Q: The target is the UPF0102 protein AMLFYP55_00337 from Akkermansia, or possibly one domain of it: MYGELAAASFLRGEGFSVLRRNWRPVRGGELDLVCRDGNCLVFVEVKTRTGNSYGGARRAVDARKRALIRRGAAEWLRQLPEPVPSRYDIVEVLYREGKPPEFRHIRGAFREKDLPAS

The starting binder is a nanobody of 120 residues: EVQLVESGGGLVQPGGSLTLSCAASGSTSGILVMAWYRQAPGKKRELVAEIFRTGTASYMDSVKGRFTISRDNAKNSVYLQMNSLRAEDTAVYYCAANKTPVDEDNFEHWGQGTLVTVSS

Computed backbone of the complex, before any changes:
């Protein structure tokens, strides 16, 4: 099951450009999707759920995953000749037997969580 | 305008090695990313490896551990060291380059290709 492919197709339908899928630079970091929404870079985390997906220790896993995402995003941004606006989104893909996949797009998911800490 | 010229292709036995080279010329200032693609007969062109000006590299899964991309910014050149070659690596290999990050299917500058044949 390829949740990233489904999310990429969904985002293209919303007018995003999908620049890379599953970008894992050698020096570390991991980005599920690197996208562009107009002039803004959007780093998208894809969460795939089925009827059996549960969010038990979700916060601890999210924090470690966010560190990988932040490292990957920093590495991507370091390649660019000039600073560009960027944000972190989540796309949730829900698969249910006998139904088309459902999508939930959470814009600015990580940036909002970082504001209270600064 | 950017021109890309590949070299180093040829016939090699399974398990063998080849090094591909690609030299960029013309308006090469600001080339951000250089990449190797390949296209086997009847198949879609696929991104094999890419490397940014900073040296940051990434690879398709099937070549990780066997292929190494490297870049010499002073010579505007990119290289692909291919080890442990397999029959499924047989393809025309293309060098590609771009001055900005673009959709992986939309690189602006392409070489004419160099053939790699892995056969006993």
């Amino acid at each position: 099951m390829y949740g990233e492919l489904a999310a990429a197709s969904f985002l293209r339908g919303e007018g995003f450009s999908v620049l890379r899928r599953n970008w894992r630079p050698v020096r570390g970091g991991e980005l599920d999707l690197v996208c562009r929404d107009g002039n803004c870079l959007v780093f998208v985390e894809v969460k795939t759920r089925t009827g059996n997906s549960y969010g038990g220790a979700r916060r601890a896993v999210d924090a470690r995953k966010r560190a990988l995402i932040r490292r990957g995003a920093a590495e991507w941004l370091r390649q660019l000749p000039e600073p560009v606006p960027s944000r972190y989104d989540i796309v949730e893909v829900l698969y249910r037997e006998g139904k088309p996949p459902e999508f939930r797009h959470i814009r600015g998911a990580f940036r909002e969580k970082d504001l209270p800490a600064s | 305008e950017v021109q890309l010229v590949e070299s180093g292709g040829g016939l090699v036995q399974p398990g063998g090695s080849l090094t591909l080279s690609c030299a960029a010329s013309g308006s090469t200032s600001g080339i951000l990313v250089m990449a190797w693609y390949r296209q086997a007969p009847g198949k879609k062109r696929e991104l094999v490896a890419e490397i940014f000006r900073t040296g940051t590299a990434s690879y398709m899964d099937s070549v990780k551990g066997r292929f190494t991309i490297s870049r010499d910014n002073a010579k505007n050149s990119v290289y692909l060291q291919m080890n442990s070659l397999r029959a499924e690596d047989t393809a025309v290999y293309y060098c590609a380059a771009n001055k900005t990050p673009v959709d992986e299917d939309n690189f602006e500058h392409w070489g004419q290709g160099t053939l790699v044949t892995v056969s006993s």

Where do they meet?

A: The binder's CDR2 and CDR3 loops face a target helix carrying E75, W76 and Q79, a strand carrying R20, and a loop carrying W23 and V26. Numbering runs sequentially along each chain, not by an antibody scheme. Every structure and outcome here is a computed prediction, with no measured affinity behind it.

Q: What does E104I do? Binder E104, in CDR3, only grazes target L19, R20 and R21.

A: The modelled interface is about the same, so the starting design stays the running best. I104 makes a backbone-to-backbone hydrogen bond with target L19, a kind of contact that needs no hydrophobic side chain.

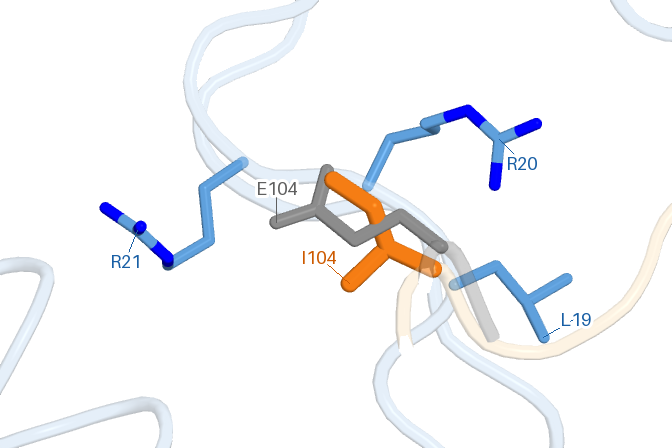
E104I beside target L19, R20 and R21, with the old side chain gray, the new one orange and target residues blue. Dashes in these pictures mark polar contacts in a single prediction; only those that persist from model to model count as bonds in the text.

Q: Binder L32, in CDR1, rests against target Q79. What about L32D?

A: It brings a large predicted loss and is dropped. The mutant cannot be placed reliably on the target, so there are no new contacts to read. Partly burying a charge where leucine sat may be costly.

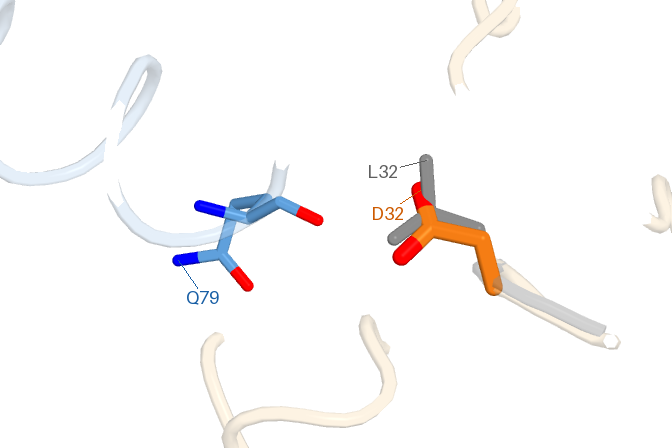
L32D laid onto the earlier design's pose, with target Q79.

Q: And Y59F, in CDR2, where the binder's tyrosine lies against target V26?

A: The modelled interface improves, making this the running best. F59 still lies against V26, so the contacts don't explain the gain. The swap removes only a hydroxyl, and a less polar ring may suit its valine neighbor better.

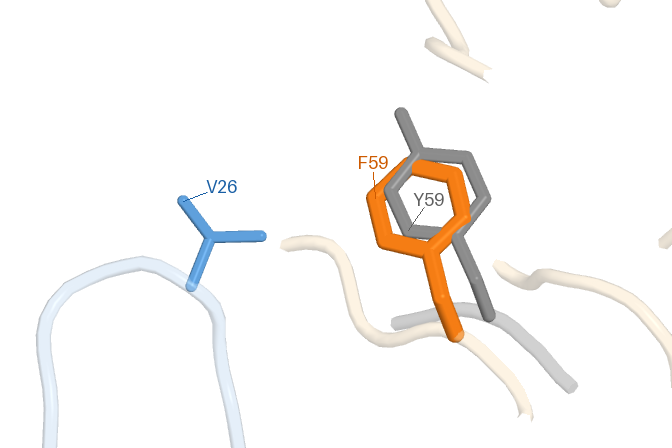
Y59F next to target V26.

Q: With F59 in place, how does V102P fare? Binder V102, in CDR3, hydrogen-bonds to target R20 through its backbone.

A: This mutant is predicted to bind more tightly and becomes the running best. P102 keeps the same bond. Proline restricts backbone rotation, so it may hold the loop in a shape that already fits the target strand.

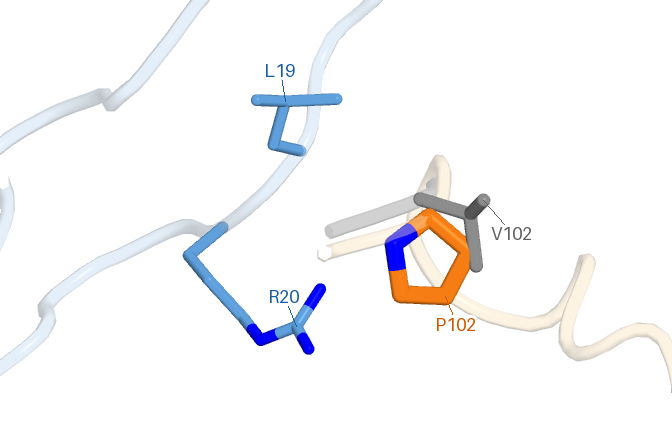
V102P with target L19 and R20.

Q: What if that proline, with its backbone bond to target R20, becomes leucine in P102L?

A: The modelled interface deteriorates, and P102 stays. L102 also bonds to R20, as valine does. With that contact common to all of them, proline's advantage probably lies in loop shape.

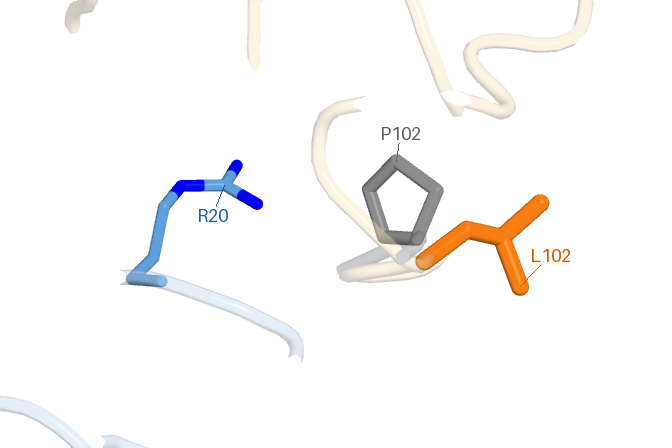
P102L beside target R20.

Q: In the running best, binder L32 only brushes target Q79. What happens with L32K?

A: Predicted binding is far weaker, so leucine is retained. No dependable bound arrangement emerges. Both charges fare badly here, which suggests the trouble is charge itself, perhaps through an effect on the binder's own loop packing.

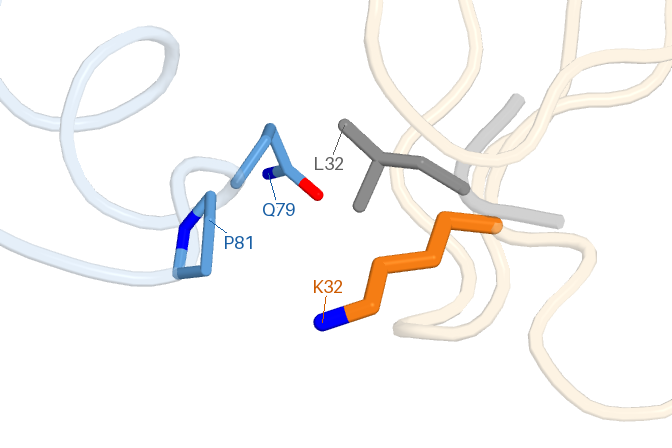
L32K near target Q79 and P81.

Q: Binder T54, in CDR2, sits against target Q79 and hydrogen-bonds to it. What does T54D give?

A: A large predicted loss, leaving the running best unchanged. D54 still bonds to Q79 and also touches target V26, but its negative charge lies near target E75, and the binder shifts. Binder L32, F52 and T56 gain contacts with target Q79, W23 and P25, respectively. Meanwhile, binder T56 loses its hold on E75, and binder E50 loses a hydrogen bond to W23. Repulsion from E75 plausibly drives the rearrangement.

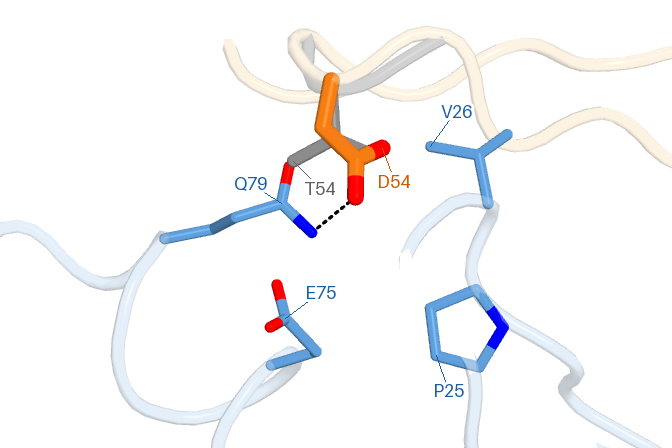
T54D with target P25, V26, E75 and Q79, the old binder laid onto the new pose.

Q: How about S58K? Binder S58, also in CDR2, hydrogen-bonds to target W23.

A: The modelled interface deteriorates sharply, and serine stays. The mutant's position on the target is too uncertain to interpret. A long, positive lysine may fit poorly in a serine's space, especially near target R20 and R24.

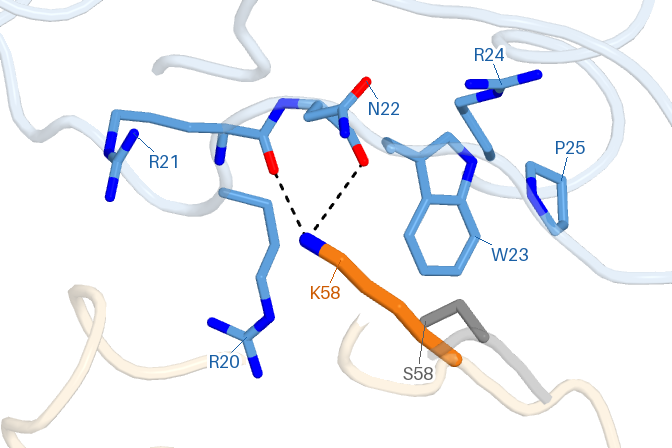
S58K alongside the target stretch from R20 to P25, including W23.

Q: T54Q puts an uncharged side chain in place of the binder threonine that bonds to and touches target Q79. How does that go?

A: It is predicted to bind more weakly, so T54 remains. Q54 hydrogen-bonds to target R78 and gives up Q79. Glutamine is probably too long to reproduce threonine's close fit.

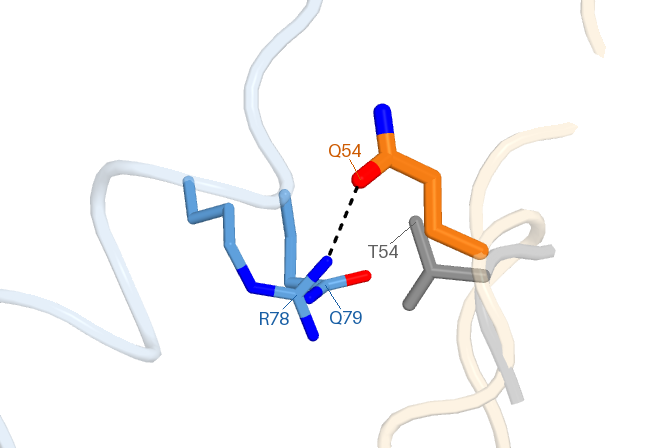
T54Q with target R78 and Q79.

Q: Binder P101, in CDR3, nestles against target W76 and L80. What does P101I do?

A: It gives a predicted gain and joins F59 and P102 in the running best. I101 contacts W76 but no longer L80. Binder E50 also loses its bond to target W23, and binder F52 its contact with W76. The contacts alone don't account for the gain, though branched isoleucine may fit the tryptophan ring better.

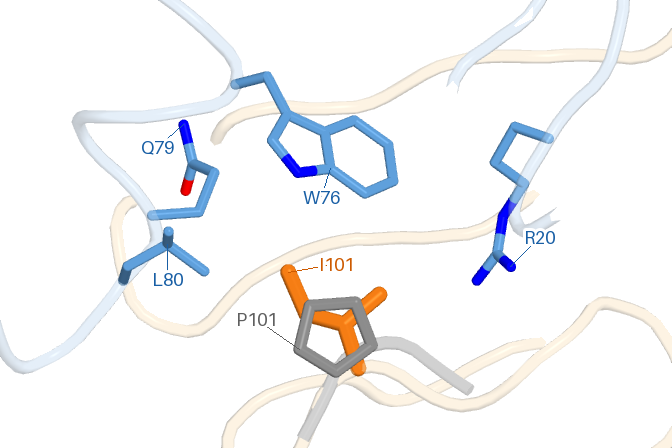
P101I among target R20, W76, Q79 and L80.

Q: And N98D? Binder N98, in CDR3, has no lasting contact with the target.

A: The prediction is essentially unchanged, and the swap isn't carried forward. D98 doesn't engage the target either, so its charge probably sits too far away to matter.

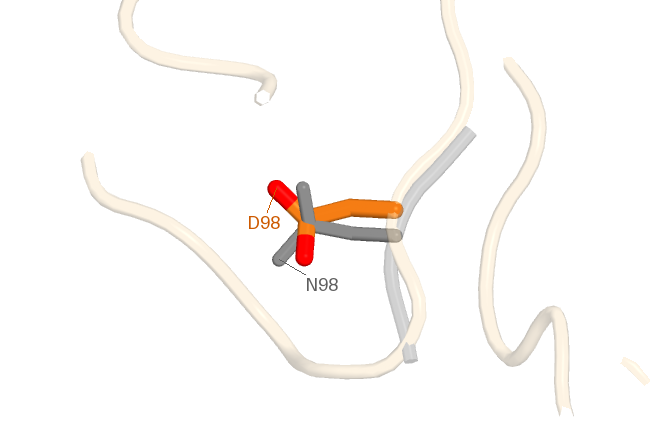
N98D, with no target residue close enough to be drawn.

Q: Binder T56, in CDR2, touches target W23, E75 and Q79 and hydrogen-bonds to E75 and Q79. What follows from T56H?

A: The mutant is predicted to bind far more weakly and is set aside. H56 bonds to W23 and lies against W23 and target P25, leaving the helix behind. Its binder neighbors suffer too: A57 loses its backbone pairing with target V26, S58 its bond to W23, and F59 its contact with V26. The larger ring seems to pry this stretch of CDR2 away.

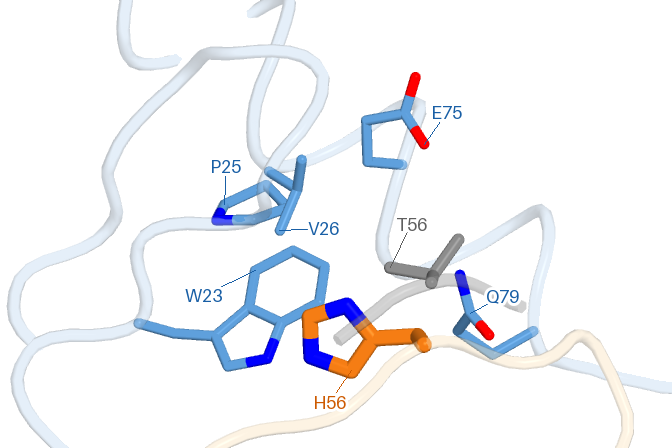
T56H with target W23, P25, V26, E75 and Q79.

Q: Binder D103, in CDR3, forms a salt bridge with target R36. What about D103A?

A: Predicted binding holds about level, and the running best keeps D103. A103 merely skims target V18, L19 and R20. The bridge apparently adds little overall, as is common when water competes for the charges.

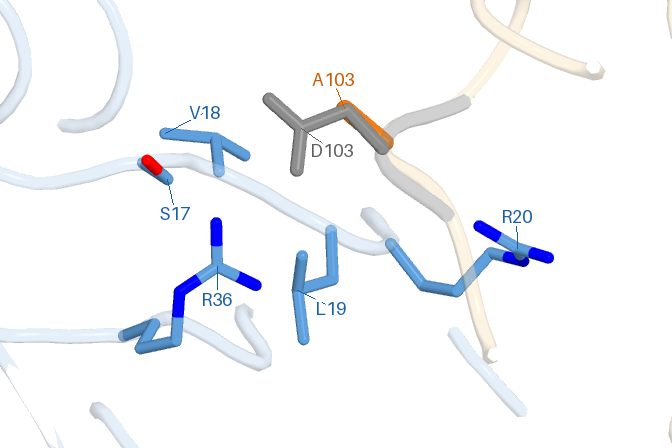
D103A near target S17, V18, L19, R20 and R36.

Q: I101L exchanges the binder isoleucine against target W76 for its isomer. What is the result?

A: A predicted loss, so I101 stays. L101 reaches both W76 and target L80, and binder E50 regains its bond to target W23. Proline has those contacts too, and it also trails isoleucine. Branching close to the backbone may matter more here than touching extra residues.

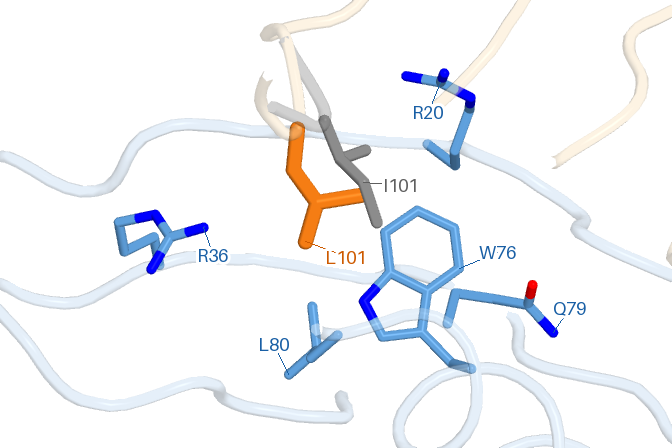
I101L with target R20, R36, W76, Q79 and L80.

Q: What does L32V do to the binder, given leucine's faint contact with target Q79?

A: The modelled interface neither improves nor deteriorates appreciably, and L32 stays. V32 has no persistent target contact. Beside the aspartate and lysine mutants, this suggests that a nonpolar side chain matters more here than reaching Q79.

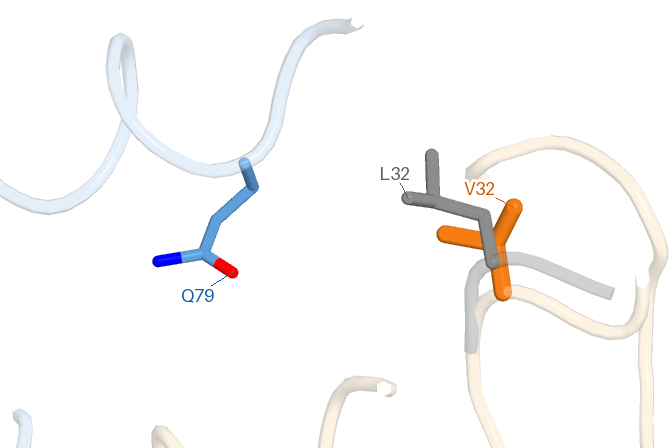
L32V near target Q79.

Q: Binder T100, in CDR3, makes no consistent target contact. How does T100K fare?

A: The modelled interface improves, and this mutant becomes the running best. K100 makes no consistent contact either. However, binder E104 gains a salt bridge with target R12, a backbone pairing with target V18 and contact with target R21. The effect looks indirect: lysine may favor a CDR3 shape that brings E104 to the strand.

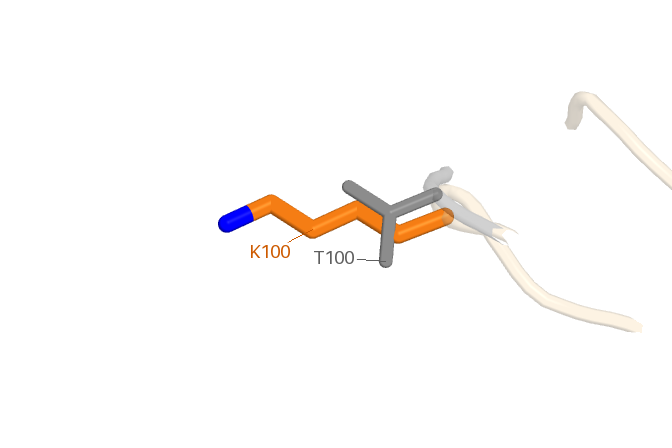
T100K, with no target residue near enough to show.

Q: What about P102D, at the binder proline whose backbone bonds to target R20?

A: The predicted loss is large, and proline is kept. D102 preserves that bond and adds a salt bridge with target R36, but binder E104 loses its contacts with target R12, V18 and R21. As with valine and leucine, the loop probably lacks proline's constraint, and the new charge pair may pull it further out of place.

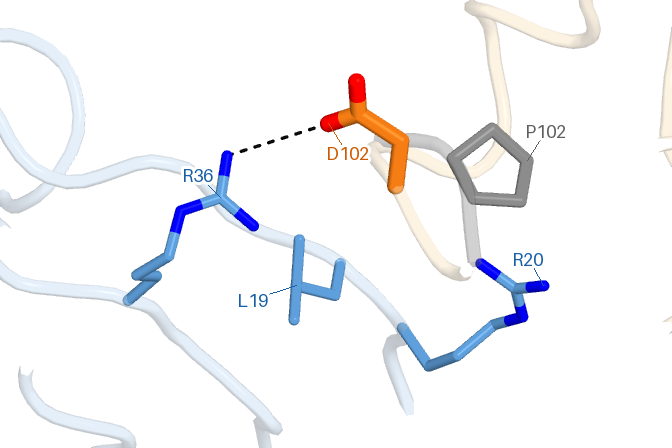
P102D with target L19, R20 and R36.

Q: And D103Y, replacing the binder aspartate that pairs with target R36?

A: Weaker binding is predicted, so D103 remains. Y103 lies against target S17, L19 and R36 and hydrogen-bonds to R36. Since alanine is tolerated, the missing salt bridge is unlikely to be the cause. The bulky ring may instead strain the loop's fit.

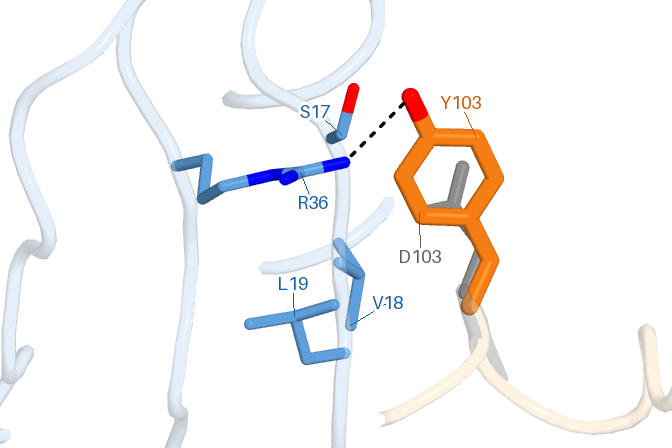
D103Y beside target S17, V18, L19 and R36.

Q: Binder F52, in CDR2, leans on target Q79. What happens with F52P?

A: The modelled interface deteriorates greatly, and F52 is retained. The mutant finds no trustworthy placement. Proline removes both the aromatic ring and the backbone's amide hydrogen, so lost packing, a distorted CDR2 or both could be responsible.

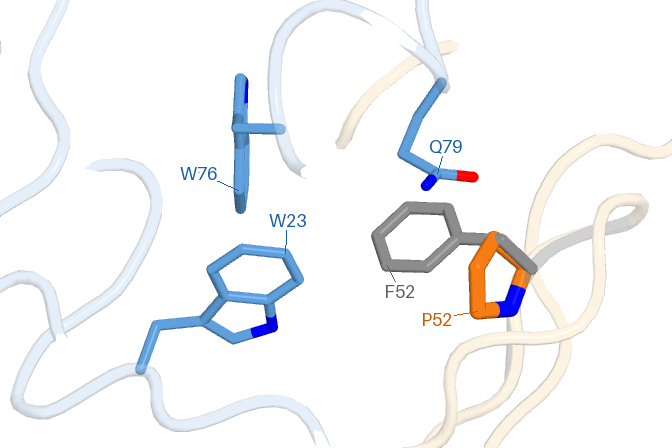
F52P laid onto the earlier design's pose, with target W23, W76 and Q79.

Q: Which design is best overall?

A: The one carrying Y59F, T100K, P101I and V102P. It is predicted to bind far more tightly than the start, and its interface is modelled with confidence. Its sequence is: EVQLVESGGGLVQPGGSLTLSCAASGSTSGILVMAWYRQAPGKKRELVAEIFRTGTASFMDSVKGRFTISRDNAKNSVYLQMNSLRAEDTAVYYCAANKKIPDEDNFEHWGQGTLVTVSS

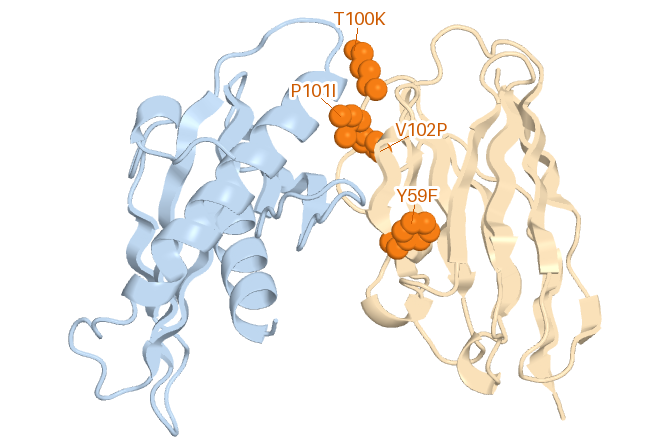
The whole final complex, with the target pale blue, the binder pale orange and the side chains that differ from the start as orange spheres.

Q: So what does this target want from a binder?

A: In CDR2, the predictions favor small hydroxyl-bearing side chains: T54 at target Q79, T56 between target W23 and the helix residues E75, R78 and Q79, and S58 at W23. Aromatic rings flank them, with binder F52 on Q79 and F59 on target V26, which also pairs with the backbone of binder A57. Binder E50 and D61 form salt bridges with target R20 and R24, though no mutant tests their worth.

In CDR3, the predictions favor isoleucine at 101 against target W76, proline at 102 by target R20, and lysine at 100, apparently for loop shape. Binder E104 ends up pairing with the backbone of target V18 and L19 and bridging to target R12 and R21. Position 103 accepts aspartate or alanine, and CDR1 position 32 accepts leucine or valine.

The predictions disfavor either charge at binder position 32, proline at 52, an acid or a longer side chain at 54, and bulkier residues at 56, 58 and 103. They also disfavor leucine at 101 and giving up the proline at 102, even when the swap brings a new contact.